Target, a putative pre-16S rRNA nuclease from Bacteriovoracales: MNSPLPFHLETILAIDFGTKVTGIATYTPGSDPFPLLADRIINKGREQLIQAILERCEAEGVVHVVLGVPYLLDGKSSSMTEKVLKFGEQLKQAGVESLFFQDETLTTKEAEDRMLSSPRFNFKIDLKLIDSLSASIILEDFLSEKGHSF

Starting nanobody, numbered sequentially rather than by an antibody scheme: QVQLVESGGGLVQAGGSLRLSCAASESTVSRYNMGWFRQAPGPEREFVATINSKRGRTYYRNSVKGRFTISRDNAKNTVYLQMNNMKPEDTAVYYCAASGLGWSIVEKNYDYWGQGTQVTVSS

Predicted starting complex, target first:
């Protein structure tokens, strides 16, 4: 007998935070076969970005938010690490009731590698989708650590 | 089946130090994201510090950053909270918590909780 899927029928939204562009992806275990590349948000200010995320969470019935946290290759924090962790606290304060941090070291490189090896992306980096694909990889990694297979 | 037991609480003078321990059942500290929360008289527990299972990443409530240090010893299956330069506002019941769901600063994302240990900081 297989264990239930982690977060079964609870929609998850993953965030690849960027100071200029933020990518998002969603996934509902037990309903979606794969993470959905949901959107990219042009960051025009912290309050605008938070409101855009909250609006998407309401529209999609999101239960859990996963925020990718970038670290340097040697495992040390960077200024970007600190900005992202602070952003997570701001999301909690703005009303996100379930928030997780996920290590995203090299997630952008993985997204690029996937595009370069995929006929779906014509073997080229698609700048319109790279941020959303990065967010989907964050979501995949989060769930894989809980035993989910895609 | 995850069981958490805090110890090391007590009375300390302002400016002093105290170290809390959280003894966990089998392999919990290496497998679960661990956190410390505290509750002063009032309605809510507040986040204090967390350490994730994968790489031992830490995060701190801003008011304790630089004064408190979370650490773990996987061999002893124990998580610690070293509290330095303590202030009267640190007075609270301190709780150890574990999450199998993920690394979080949000109370509701922690599945397992200890019974708490009282820390009192006198002027």
């Amino acid at each position: 007998m297989n264990s239930p899927l982690p977060f079964h029928l609870e929609t998850i939204l993953a965030i690849d935070f960027g100071t200029k562009v933020t990518g998002i992806a969603t996934y509902t275990p037990g309903s979606d076969p794969f993470p959905l590349l949901a959107d990219r948000i042009i960051n025009k200010g912290r309050e605008q970005l938070i409101q855009a995320i909250l609006e998407r969470c309401e529209a999609e019935g999101v239960v859990h938010v996963v925020l990718g946290v970038p670290y340097l290759l040697d495992g040390k924090s960077s200024s970007m690490t600190e900005k992202v962790l602070k952003f997570g606290e701001q999301l909690k304060q703005a009303g996100v009731e379930s928030l997780f941090f996920q290590d995203e070291t090299l997630t952008t490189k993985e997204a690029e590698d996937r595009m370069l090896s995929s006929p779906r992306f014509n073997f080229k980096i698609d700048l319109k989708l790279i941020d959303s694909l990065s967010a989907s990889i964050i979501l995949e990694d989060f769930l894989s650590e809980k035993g989910h297979s895609f | 089946q995850v069981q958490l037991v805090e110890s090391g609480g007590g009375l300390v003078q302002a400016g002093g130090s105290l170290r809390l321990s959280c003894a966990a059942s089998e392999s919990t500290v290496s497998r679960y994201n661990m956190g410390w929360f505290r509750q002063a008289p009032g309605p809510e527990r507040e986040f204090v510090a967390t350490i994730n299972s994968k790489r031992g990443r830490t995060y701190y409530r801003n008011s304790v950053k630089g004064r408190f240090t979370i650490s773990r010893d996987n061999a002893k299956n124990t998580v610690y909270l070293q509290m330095n330069n303590m202030k009267p506002e640190d007075t609270a019941v301190y709780y150890c918590a574990a999450s199998g769901l993920g690394w979080s600063i949000v109370e509701k994302n922690y599945d397992y909780w200890g019974q708490g240990t009282q820390v009192t900081v006198s002027s």

The site centered on the target's strand residues S98 to D103, flanked by helix residues L85, E89 and K92 and loop residue Y71. The binder's CDR3 lay along the strand, with W103 pairing backbone to backbone with target F101, while CDR2 formed salt bridges to target D103 and E145. All structures and binding effects here came from computational prediction, not laboratory testing.

## Candidate 1

Replacing N with Y at position 109 was computed to be strongly negative for binding. This CDR3 asparagine had hydrogen-bonded to target S98 and the L99 backbone and rested against F100. The candidate could not be placed reliably, leaving the cause uncertain.

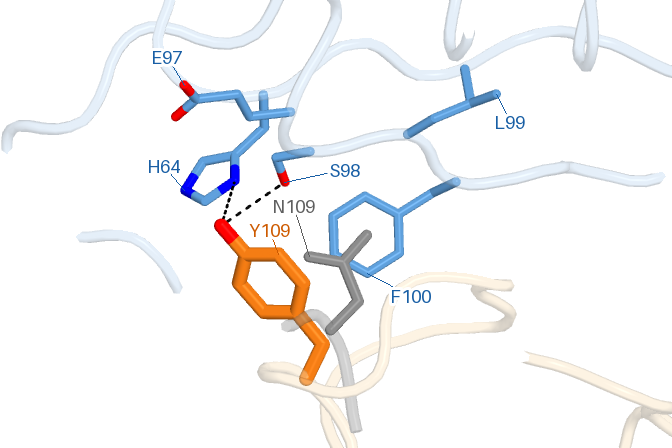
N to Y at position 109 beside target S98, L99 and F100, with the old side chain gray, the new orange and target residues blue. Each close-up shows one of several predicted models, with close polar atoms joined by dashes; some don't hold up in repeat predictions, and the text doesn't count them.

## Candidate 2

With S to W at position 104 and N to Y at position 109, predicted affinity was far lower than the incumbent's. Both original CDR3 residues had bonded to the target's L99 backbone. No dependable pose emerged, and since the tyrosine had already fared badly alone, the tryptophan could not be judged.

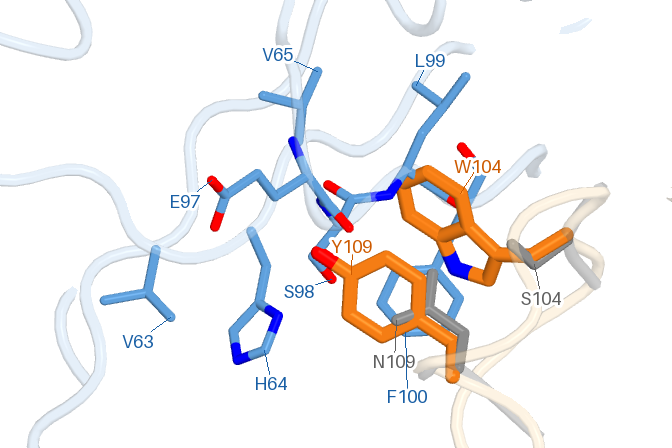
Both replacements, at 104 and 109, laid onto the earlier pose near target S98, L99 and F100.

## Candidate 3

Relative to the incumbent, Y to L at position 59 with L to R at position 101 was predicted to bind far better. In CDR2, the leucine gave up tyrosine's hydrogen bond to target E89 but touched F101 as well as L85, plausibly suiting that greasy patch. In CDR3, the arginine kept only target F100, losing F7 and K146. Binder T58 also gained a backbone bond to target Y71. Neither replacement could be credited alone, and both were carried forward.

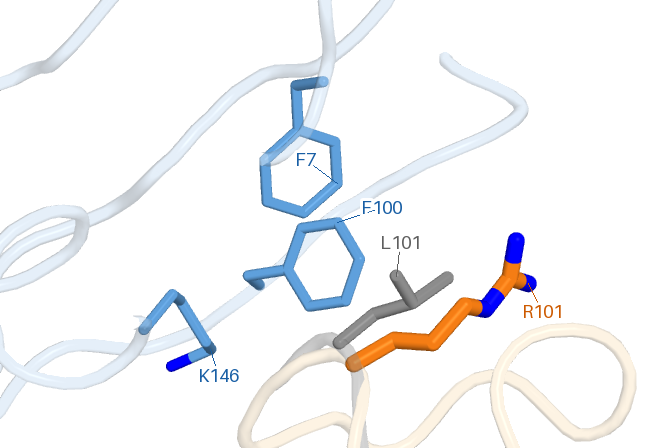
L to R at position 101 near target F7, F100 and K146.

## Candidate 4

N to W at position 109 was evaluated next, and the predicted effect on binding was favorable. The tryptophan traded a hydrogen bond to the target's L99 backbone for one to the E97 backbone, and lay against S98 as well as F100. Its broad ring probably covered the strand better. This became the incumbent.

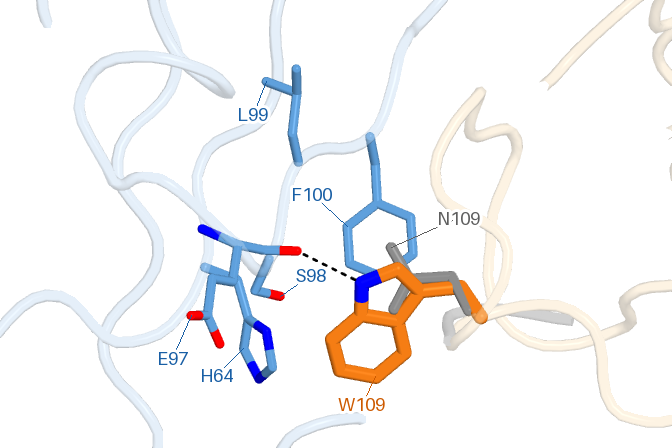
N to W at position 109 beside target E97, S98 and F100.

## Candidate 5

The modelled complex bearing R to Y at position 57 was likely looser than the incumbent's. This CDR2 arginine had leaned on target Y71 and formed a salt bridge with D103. Tyrosine kept the packing and added target G75, but lacked the charge, which apparently mattered more.

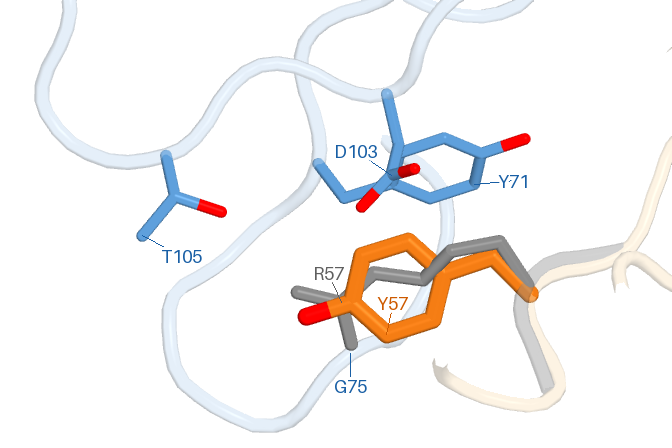
R to Y at position 57 among target Y71, G75 and D103.

## Candidate 6

R to W at position 101 was computed to be strongly negative for binding. By now the arginine only grazed the target, whereas tryptophan reached target F7 and F100 and made a backbone bond to K146. These added contacts did not explain the loss.

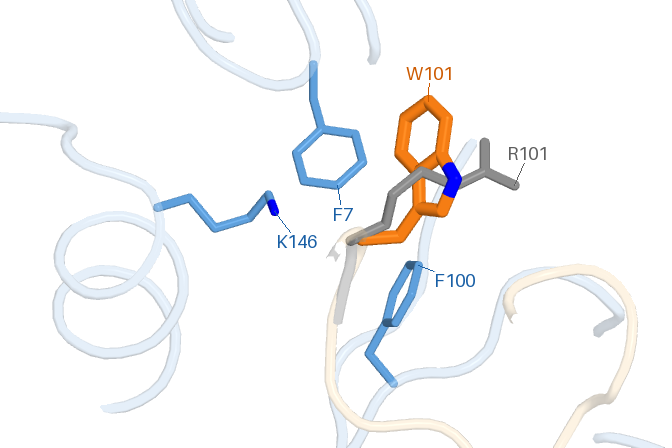
R to W at position 101 near target F7, F100 and K146.

## Candidate 7

Combining R to N at position 57 with I to Y at position 105 gave much lower predicted affinity. The asparagine bonded to the target's G75 backbone but lost the D103 salt bridge. In CDR3, the tyrosine kept target F101 but exchanged L85 for K92. Either loss could have contributed.

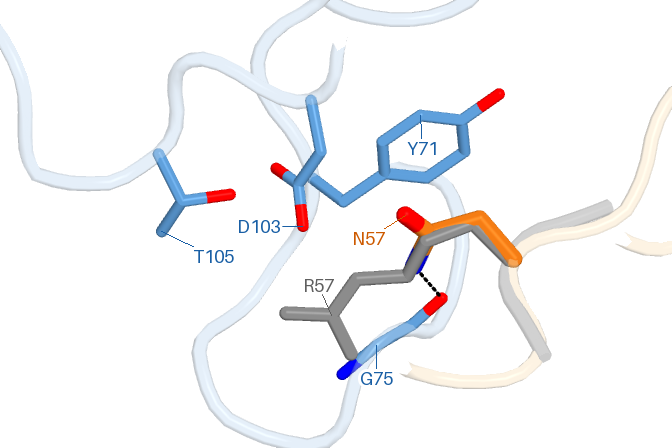
R to N at position 57 near target Y71, G75 and D103.

## Candidate 8

Against the incumbent, L to N at position 59 with R to Y at position 101 was expected to bind far worse. The asparagine retained target L85 but lost F101, putting a polar group on a hydrophobic patch. The tyrosine gained contacts with target F100 and K146, much as tryptophan had. Their effects could not be separated.

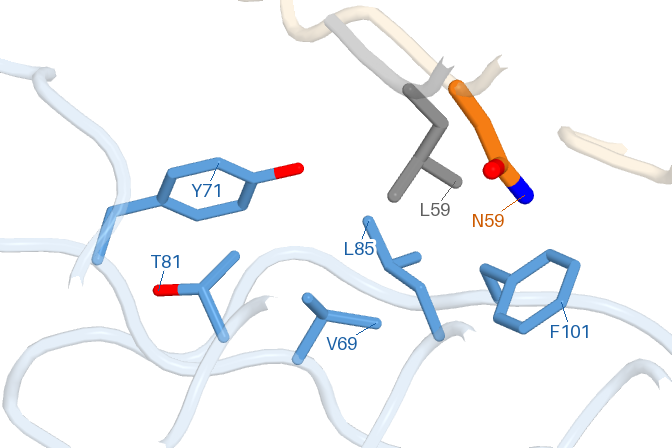
L to N at position 59 near target L85 and F101.

## Candidate 9

For S to N at position 104, the computed verdict on binding was strongly unfavorable. Asparagine preserved serine's bond to the target's L99 backbone and its contact with F100. However, binder I105 lost target L85 and binder V106 lost target K92, suggesting that the larger side chain shifted the loop.

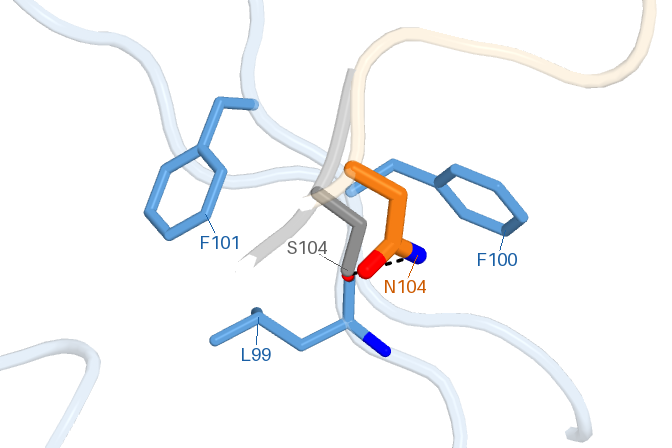
S to N at position 104 beside target L99 and F100.

## Candidate 10

With S to I at position 104, the complex was predicted to be much looser. No trustworthy pose was found. Isoleucine lacks serine's hydroxyl and, like asparagine, is bulkier, so limited room beside the target strand was a plausible shared explanation.

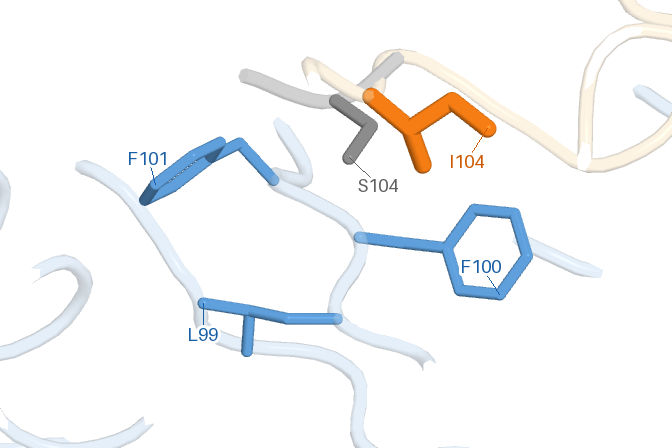
S to I at position 104 beside target L99, F100 and F101.

## Candidate 11

G to R at position 102 was computed to be very negative for binding. This CDR3 glycine had only brushed target F100, F142 and K146. The candidate's placement was unreliable, but the loop may have needed glycine's small size or backbone freedom.

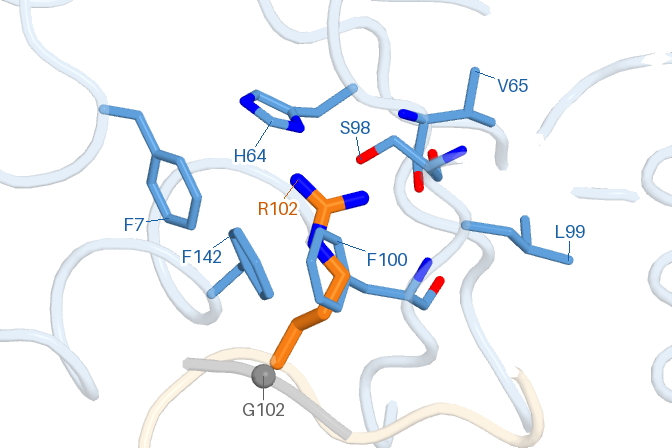
G to R at position 102, laid onto the earlier pose near target F100 and F142.

## Candidate 12

For S to D at position 104 plus I to F at position 105, predicted affinity fell far below the incumbent's. The original pair had touched target L99, F100, L85 and F101. Both side chains grew and one acquired a charge, but without a credible pose neither could be singled out.

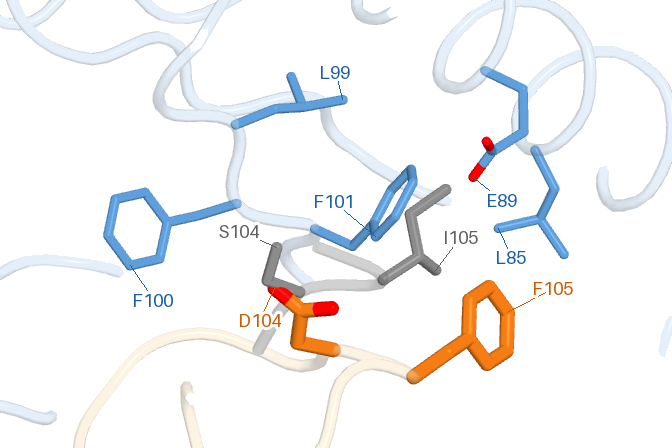
The replacements at 104 and 105 near target L85, L99, F100 and F101.

## Candidate 13

Compared with the incumbent, W to Y at position 109 was predicted to bind far worse. Tyrosine still lay against target S98 and F100, but bonded to S98 instead of the E97 backbone, and binder W103 lost target Y71. Tyrosine had now fared badly against both asparagine and tryptophan, so an aromatic ring alone seemed insufficient.

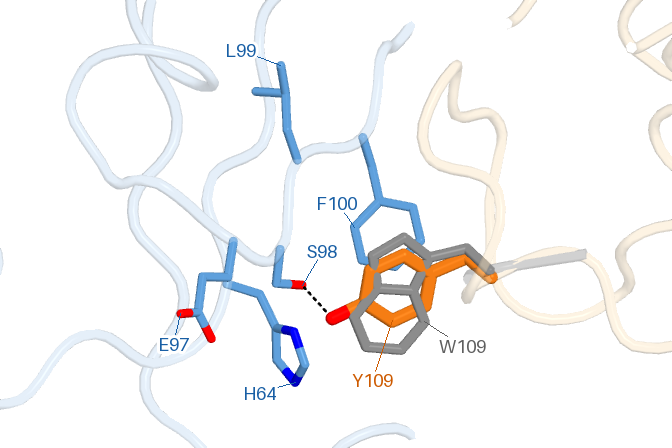
W to Y at position 109 beside target E97, S98 and F100.

## Candidate 14

R to V at position 57 with T to K at position 58 was judged unfavorable for predicted binding. The lysine kept threonine's backbone bond to target Y71. The valine touched target Y71, G75 and D103 without a salt bridge. That loss was the likelier cause, given candidate 5, though it was not isolated here.

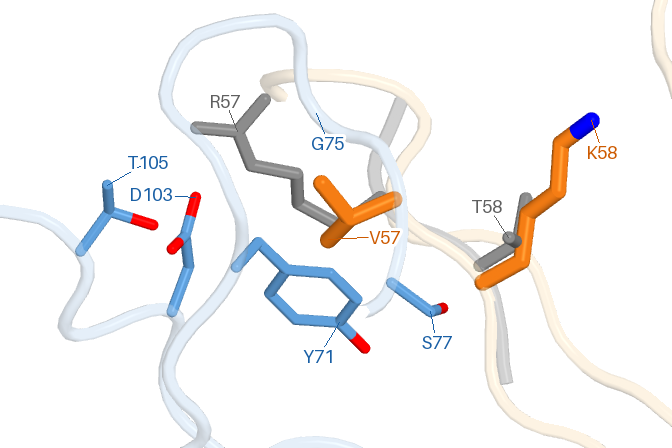
The replacements at 57 and 58 near target Y71, G75 and D103.

## Candidate 15

The modelled complex carrying I to M at position 105 was likely much looser. Methionine kept target F101 but lost L85, and binder V106 and W109 lost contacts too. Isoleucine's compact, branched shape may have seated the loop better than a flexible chain.

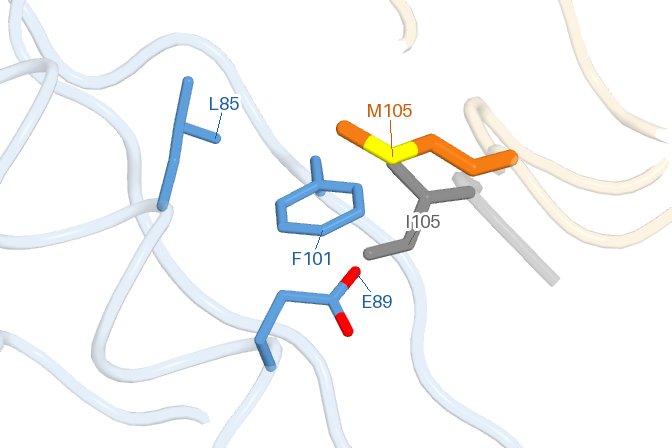
I to M at position 105 near target L85, E89 and F101.

## Candidate 16

V to W at position 106 was computed to be positive for binding. This CDR3 valine had touched only target K92, while tryptophan spread across G88, E89, K92, L99 and F101. Bridging helix and strand apparently outweighed the loss of binder S104's contacts and of W109's hydrogen bond. The replacement was kept.

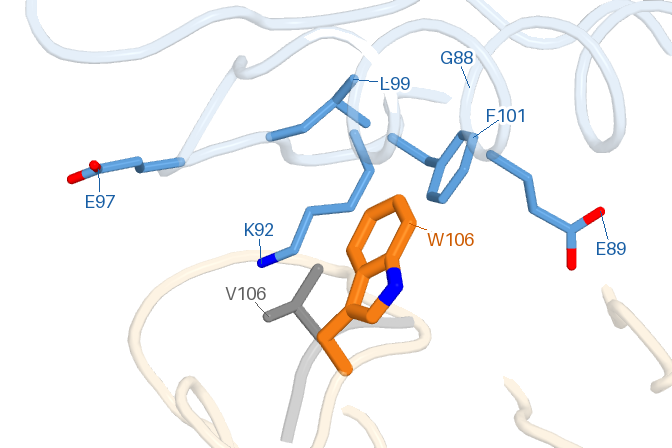
V to W at position 106 among target G88, E89, K92, L99 and F101.

## The final design and the target's preferences

Candidate 16 was the best overall, carrying L59, R101, W106 and W109. It had a confidently modelled interface and was predicted to bind far better than the starting nanobody.

Final sequence: QVQLVESGGGLVQAGGSLRLSCAASESTVSRYNMGWFRQAPGPEREFVATINSKRGRTLYRNSVKGRFTISRDNAKNTVYLQMNNMKPEDTAVYYCAASGRGWSIWEKWYDYWGQGTQVTVSS

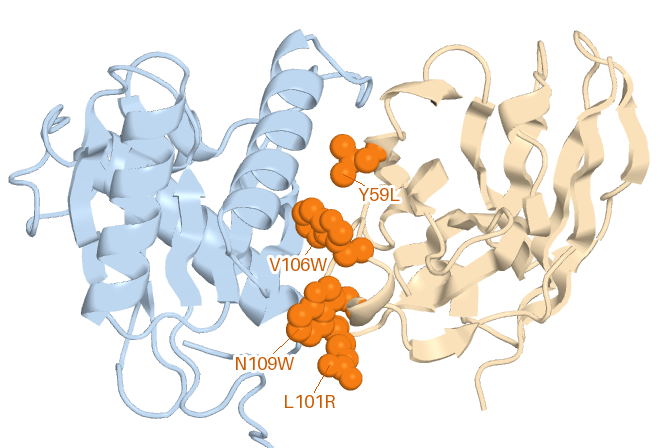
The whole final complex, target pale blue and binder pale orange, with changed side chains as orange spheres.

The predictions favored hydrophobic cover around target L85 and F101, supplied by binder L59, I105 and W106, with W103 pairing to the strand's backbone. Tryptophan suited both position 106, between helix and strand, and position 109, over target S98 and F100. They also favored a positive charge at binder position 57, facing target D103. Binder R55 and K65 added salt bridges to target D103 and E82, though neither was varied.

The binder changes to avoid, by these predictions, were enlarging G102 or S104, exchanging I105 for methionine or possibly an aromatic, removing the charge at 57, and placing tyrosine at 109 or tryptophan at 101.